Designing a Nanobody Against a FecR Domain-Containing Protein

The target is a FecR domain-containing protein from Sphingomonadaceae, possibly just one domain of it. The site combines a strand and its flanking loops, from I34 to Q41, with a helical face running from V47 to Y56.

Target sequence: MLSFDQAKLADVAAEFNRYNDHKLVIADSNAAAIRIGGTFQASNVQVFARLLRDAYGLRIDRMGDEVTISS

Starting nanobody: QVQLQESGGGLVQPGGSLRLSCAASGRTSTVALMGWFRQAPGKGREFVASISGSDGSTDYTDSVKGRFTISRDNAKNTMYLQMNNLKPEDTATYYCARFDLIIGVDYRGIYSHWGQGTQVTVSS

Modelled complex:
Amino acid sequence: MLSFDQAKLADVAAEFNRYNDHKLVIADSNAAAIRIGGTFQASNVQVFARLLRDAYGLRIDRMGDEVTISS
Amino acid sequence: QVQLQESGGGLVQPGGSLRLSCAASGRTSTVALMGWFRQAPGKGREFVASISGSDGSTDYTDSVKGRFTISRDNAKNTMYLQMNNLKPEDTATYYCARFDLIIGVDYRGIYSHWGQGTQVTVSS
Repeated sequence: MLSFDQAKLADVAAEFNRYNDHKLVIADSNAAAIRIGGTFQASNVQVFARLLRDAYGLRIDRMGDEVTISS
Repeated sequence: QVQLQESGGGLVQPGGSLRLSCAASGRTSTVALMGWFRQAPGKGREFVASISGSDGSTDYTDSVKGRFTISRDNAKNTMYLQMNNLKPEDTATYYCARFDLIIGVDYRGIYSHWGQGTQVTVSS
């Protein structure tokens, strides 16, 4: 479990990437500035990406081992 | 503060059914996503099912598709997981989770809330 206190999405992605074979790539600065709080399962990056899509309408592109998140 | 309470777990034979409930209390906020996760002894917590707070769309992990159904009742502020055709592999502690939108003047954010878990045991 990973815990965040108002962390920027760019920093959150870096933490997820330490635990997952599929890497989160934050493709623009507006997405990178989103704040994340609470506790998240470190190994479930795909659930986390879906959360971002559902919460903010972010575009999720899966290419090989990368999950790219953009506005 | 949002608090989540799971209920409906228990002991059931293979092929049986259970319905889990997750009741939310506390201050009102916009829900981005709700879901169920489970953890078997000695394993990590894994995703089971989710339902979008915006359009109600659902998703399931492959091992439960066709057997489990996630739903919600907004009037009761409660989420459900209907579990049918249960298998011993479904034995785990089931946790509900809720992910809320946080909107401030200068930022957007997401905050997670978790319940304490309810035990589901599938055994003959």

All structures and binding changes here are computed predictions, unconfirmed by measurement. Numbering is sequential along each chain, not an antibody scheme, and residues are the binder's unless called the target's. Each variant is compared with the reference, the best design so far.

Q: Would S112Y, in CDR3, be preferred over the reference for engaging the target?

A: No, the reference is predicted to bind better. S112 hydrogen-bonds to the backbone of target G37 and T39 and rests against target F40. With tyrosine, no reliable complex emerges, perhaps because the ring cannot fit there.

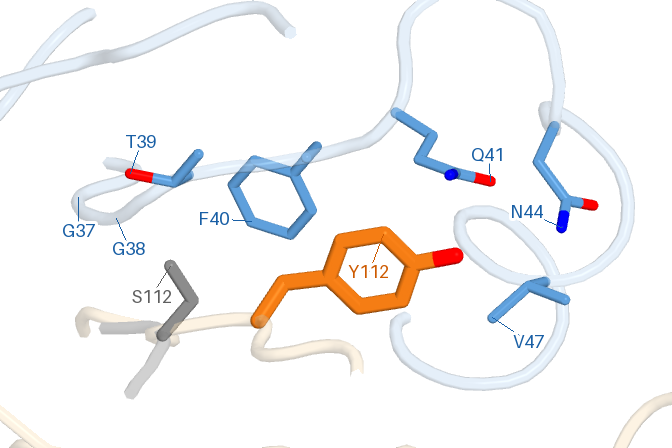
S112Y near target G37, T39 and F40, with the old side chain gray, the new one orange and target residues blue. Each close-up shows one of several predicted models, with close polar atoms joined by dashes; some don't hold up in repeat predictions, and the text doesn't count them.

Q: Does G109K, in CDR3, bind more tightly or more loosely?

A: Neither; predicted binding is about the same. Lysine trades glycine's backbone hydrogen bond to target Y56 for packing on target G37 and G38. D59 gains a salt bridge with target R62, while I110 leaves the target helix, so gains and losses may cancel.

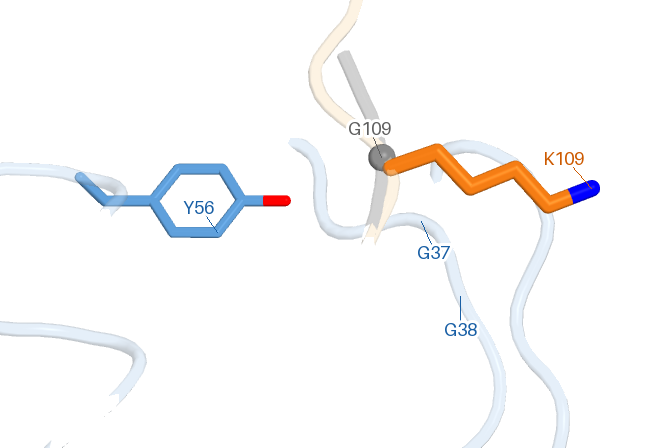
G109K near target G37, G38 and Y56, with the old binder overlaid on the new pose.

Q: Is S112A likely to harm binding?

A: No, it is predicted to help, and becomes the reference. Alanine gives up the bond to target T39 but keeps the backbone pairing with target G37 and the contact with target F40. Y107 gains a hydrogen bond to target Q6. A small nonpolar group plausibly suits the aromatic neighbor.

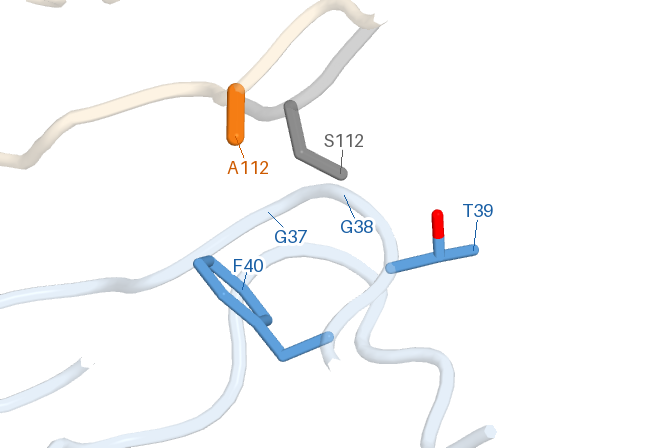
S112A beside target G37, T39 and F40.

Q: Is R108N, in CDR3, affinity-enhancing, affinity-reducing or neutral?

A: Strongly affinity-reducing, by prediction. R108 pairs its backbone with target R35 and lies against target Y56. The asparagine variant finds no dependable pose, suggesting that this version of the loop relies on the longer side chain.

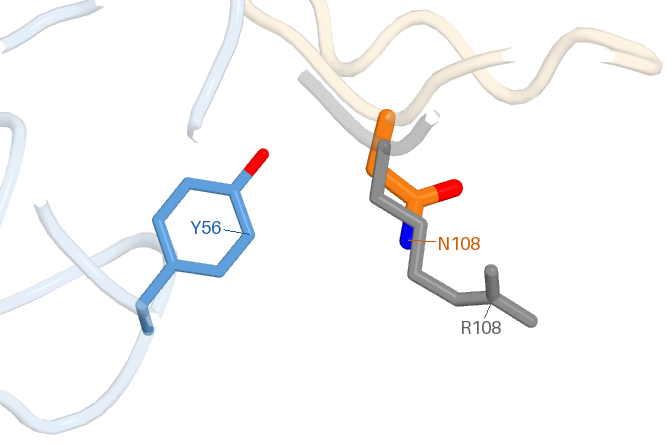
R108N near target Y56.

Q: What does Y107R, in CDR3, do to predicted binding?

A: Decline, and a large one. Tyrosine hydrogen-bonds to target Q6 and packs against target R35. Arginine merely rests on that glutamine, and its positive charge may be unwelcome near the target's arginine.

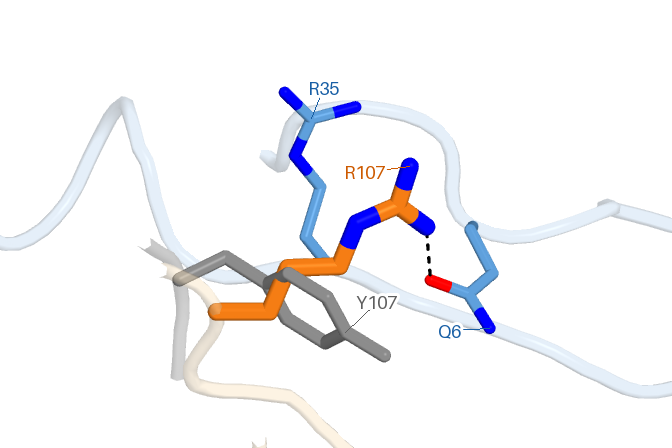
Y107R beside target Q6 and R35.

Q: Would D59Y/G109E/Y111K/A112S be preferred over the reference?

A: No, its predicted binding is weaker. In CDR2, Y59 replaces a salt bridge to target R50 with packing and a hydrogen bond to target R62. E109 reaches target G37, but K111 loses tyrosine's contacts with target G37 and G38, and S112 loses the backbone pairing. CDR3's looser hold may matter, though no single mutation can be blamed.

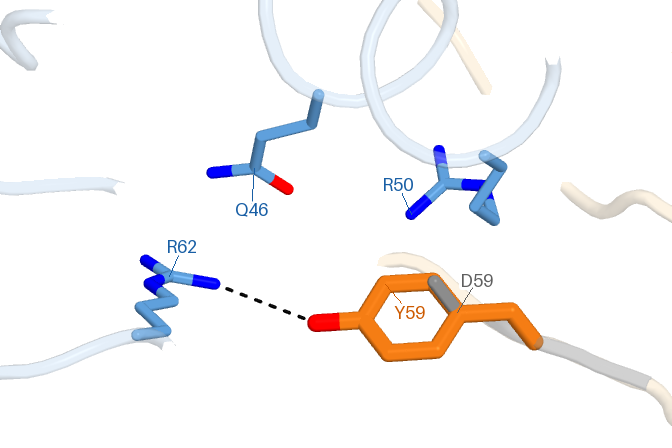
D59Y near target R50 and R62, with the old binder overlaid on the new pose.

Q: Does A32G/L33W/I110V/Y111F bind more tightly or more loosely?

A: Far more loosely, the prediction says, with no trustworthy pose. In the reference, CDR1's A32 and L33 cover target A55, while I110 and Y111 lie along the target strand. Both patches change at once, leaving the cause unresolved.

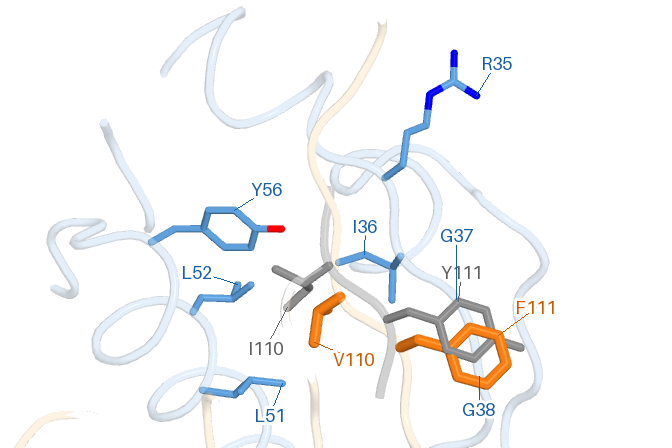
I110V/Y111F near target I36, G37, G38 and Y56.

Q: Is L101R, in CDR3, likely to harm binding?

A: No, a large benefit is predicted, and it becomes the reference. Leucine only grazes target A55 and Y56. Arginine packs against both and hydrogen-bonds to the backbone of target A55, while I102 gains a backbone bond to target Y56. Arginine's reach and polar tip probably suit this end of the helix.

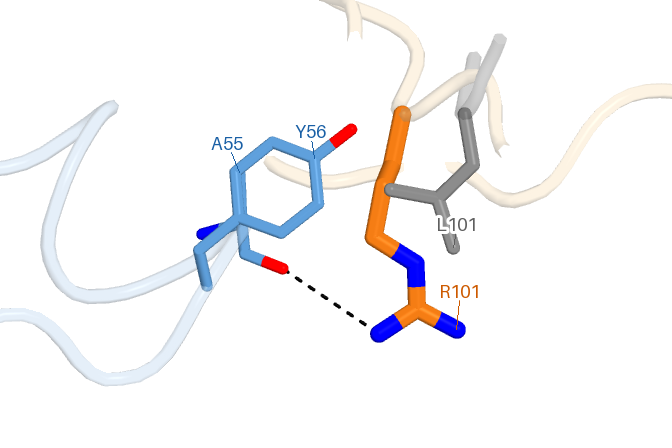
L101R beside target A55 and Y56.

Q: With R101 present, is Y107R affinity-enhancing, affinity-reducing or neutral?

A: Affinity-reducing in the model. Tyrosine's packing against target R35 gives way to two positive charges close together, which likely repel.

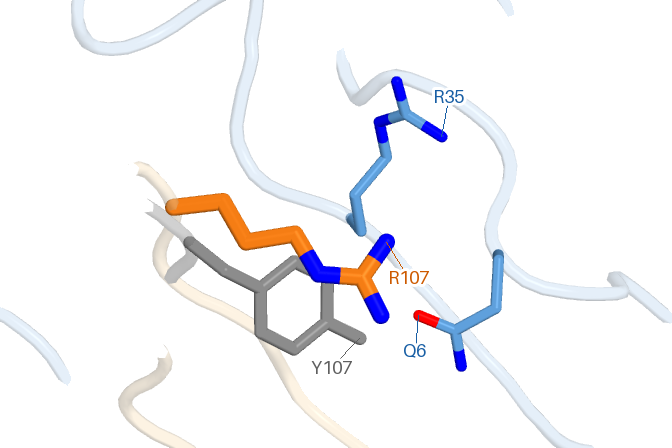
Y107R near target Q6 and R35.

Q: What does F99V/Y107R/R108N/Y111R, all in CDR3, do to predicted binding?

A: Improvement, and all four mutations carry forward. R111 forms a salt bridge with target D5 and still touches target G37. V99 keeps target L51 and exchanges target F40 for A55. R107 only brushes the target, while N108 retains the backbone pairing with target R35 but sheds arginine's other contacts. Y107R and R108N each hurt alone, so context evidently matters, but no one mutation can take the credit.

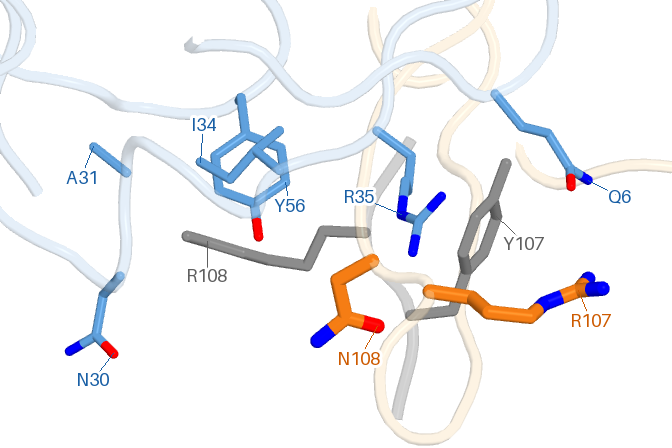
R108N/Y107R near target Q6, I34, R35 and Y56.

Q: Would R111L be preferred over the reference?

A: No, the reference is expected to bind far better. Leucine cannot replace the salt bridge to target D5, and no convincing complex forms. A purely nonpolar side chain may be ill suited beside that acid.

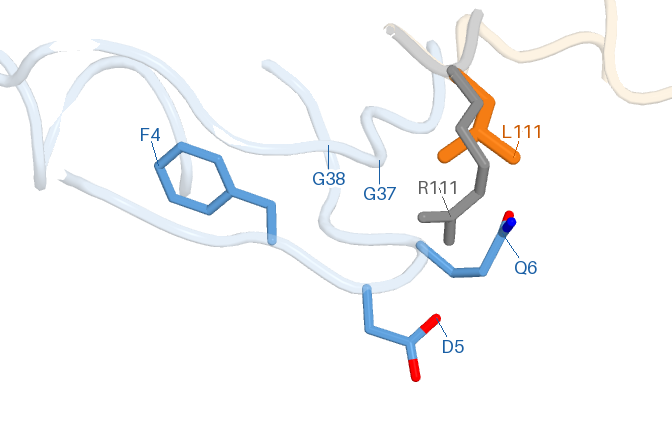
R111L near target D5, G37 and G38.

Q: Does I110Y bind more tightly or more loosely?

A: Much more loosely, as computed. Both residues pair their backbone with target R35 and G37, but tyrosine leaves target I36 and A55 for I34, and R101 loses target Y56. The ring probably fits poorly between strand and helix.

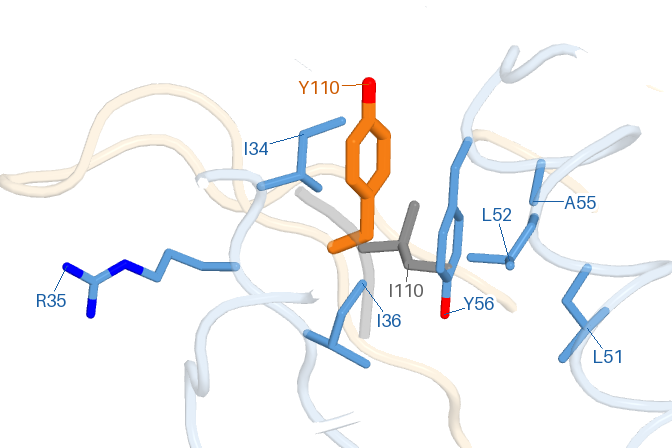
I110Y among target I34, I36, A55 and Y56.

Q: Is R101Y likely to harm binding?

A: Yes, harm is predicted. Arginine lies against target Y56, whereas tyrosine scarcely reaches target A55, and V99 loses target L51. Like leucine earlier, the ring seems unable to match arginine's flexible reach.

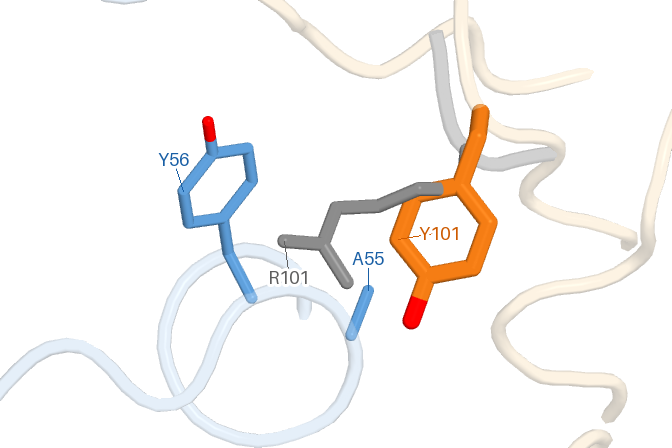
R101Y near target A55 and Y56.

Q: Is V99I/I102Y/G109L/R111N affinity-enhancing, affinity-reducing or neutral?

A: It is modelled as sharply affinity-reducing. I99 keeps valine's contacts, and Y102 finds no lasting partner. L109 adds packing on target Q6, R35 and I36, while N111 forfeits the salt bridge to target D5. Bulk at 109 and lost charge at 111 are both suspects.

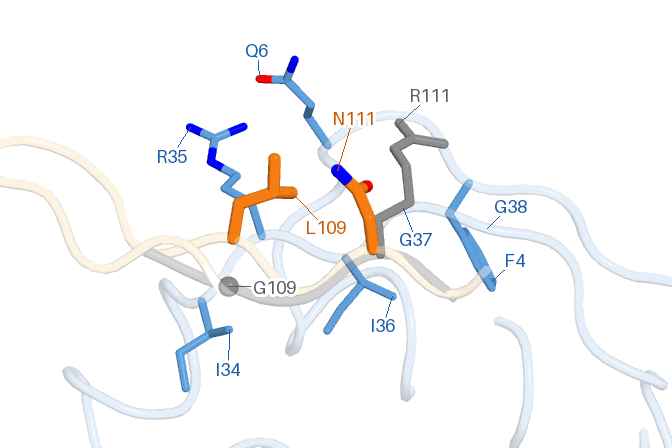
G109L/R111N near target Q6, R35, I36 and G37.

Q: What does G109F do to predicted binding?

A: Decline, a steep one. Glycine hardly contacts the target, while phenylalanine packs against target Q6 and R35. However, F37 loses target R50 and V99 loses target L51, so the ring may shift the binder on the helix. Lysine was tolerated here in the starting design, so size alone is an incomplete explanation.

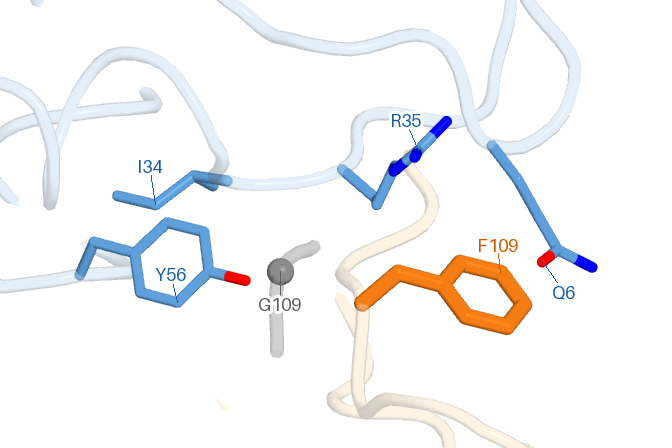
G109F near target Q6, R35 and Y56.

Q: Would R111K be preferred over the reference?

A: No; neither is predicted to bind better, so arginine stays. Lysine keeps the contact with target G37 without the salt bridge to target D5. That bridge thus appears dispensable, although positive charge nearby may still help.

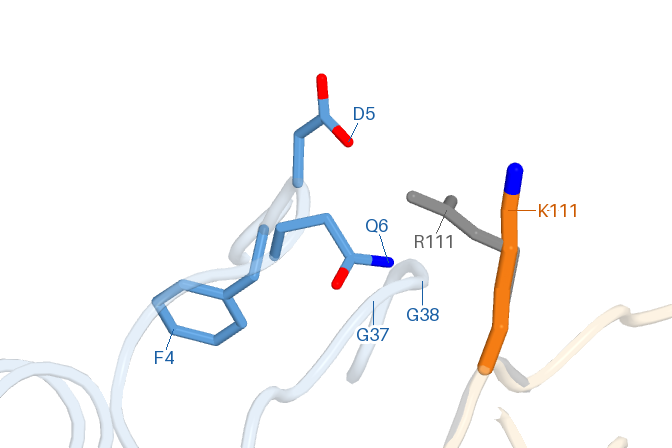
R111K near target D5 and G37.

Q: Does L33F/S50D/D106L/I110M bind more tightly or more loosely?

A: Far more loosely, by prediction. F33 keeps leucine's contacts, and L106 makes no stable ones. In CDR2, D50 gains a salt bridge to target R50 but sits near the like-charged target D54. M110 keeps the backbone pairing and reaches target F40 and L52, yet loses target Y56. Repulsion or altered packing could be responsible; this variant cannot separate them.

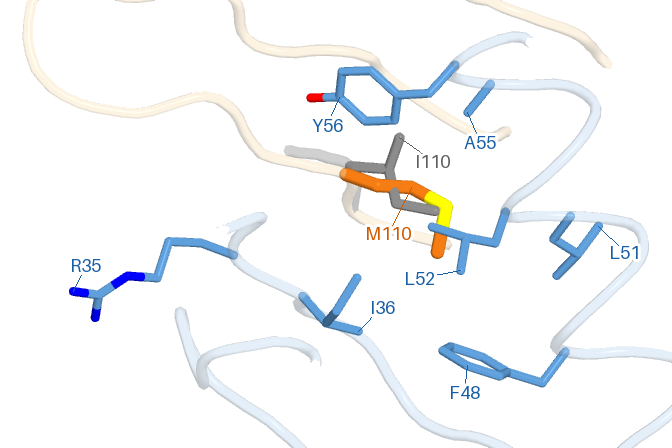
I110M among target I36, L52, A55 and Y56.

The best design overall carries F99V/L101R/Y107R/R108N/Y111R/S112A. It has a confidently modelled interface and is predicted to bind far better than the start.

Final nanobody: QVQLQESGGGLVQPGGSLRLSCAASGRTSTVALMGWFRQAPGKGREFVASISGSDGSTDYTDSVKGRFTISRDNAKNTMYLQMNNLKPEDTATYYCARVDRIIGVDRNGIRAHWGQGTQVTVSS

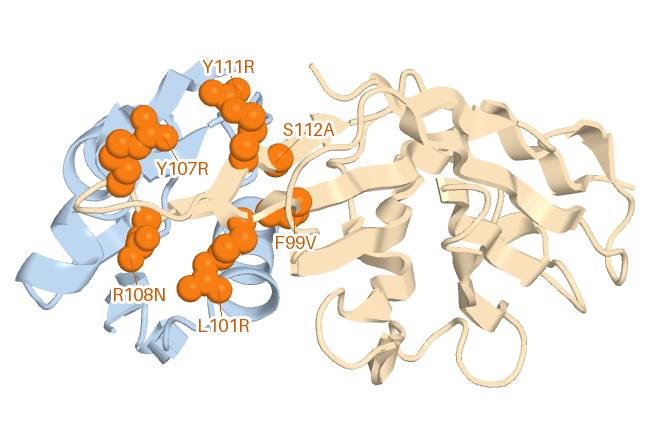
The final complex, with the target pale blue, the binder pale orange and side chains that differ from the start as orange spheres.

What does this target want from a binder? The predictions favor a CDR3 that pairs its backbone with target R35 and G37 through positions 108, 110 and 112. They favor isoleucine at 110, between target I36 and the helix, and a small alanine at 112, against target F40. Position 101 does best with arginine against target Y56, and 111 with arginine or lysine near target D5. Around this core, A32, L33, F37, V99 and W114 cover the target helix, and D59 pairs with target R50.

The predictions argue against tyrosine at 101, 110 or 112, phenylalanine at 109, and leucine at 111. They also disfavor Y107R or R108N alone, since these succeed only alongside F99V/Y111R.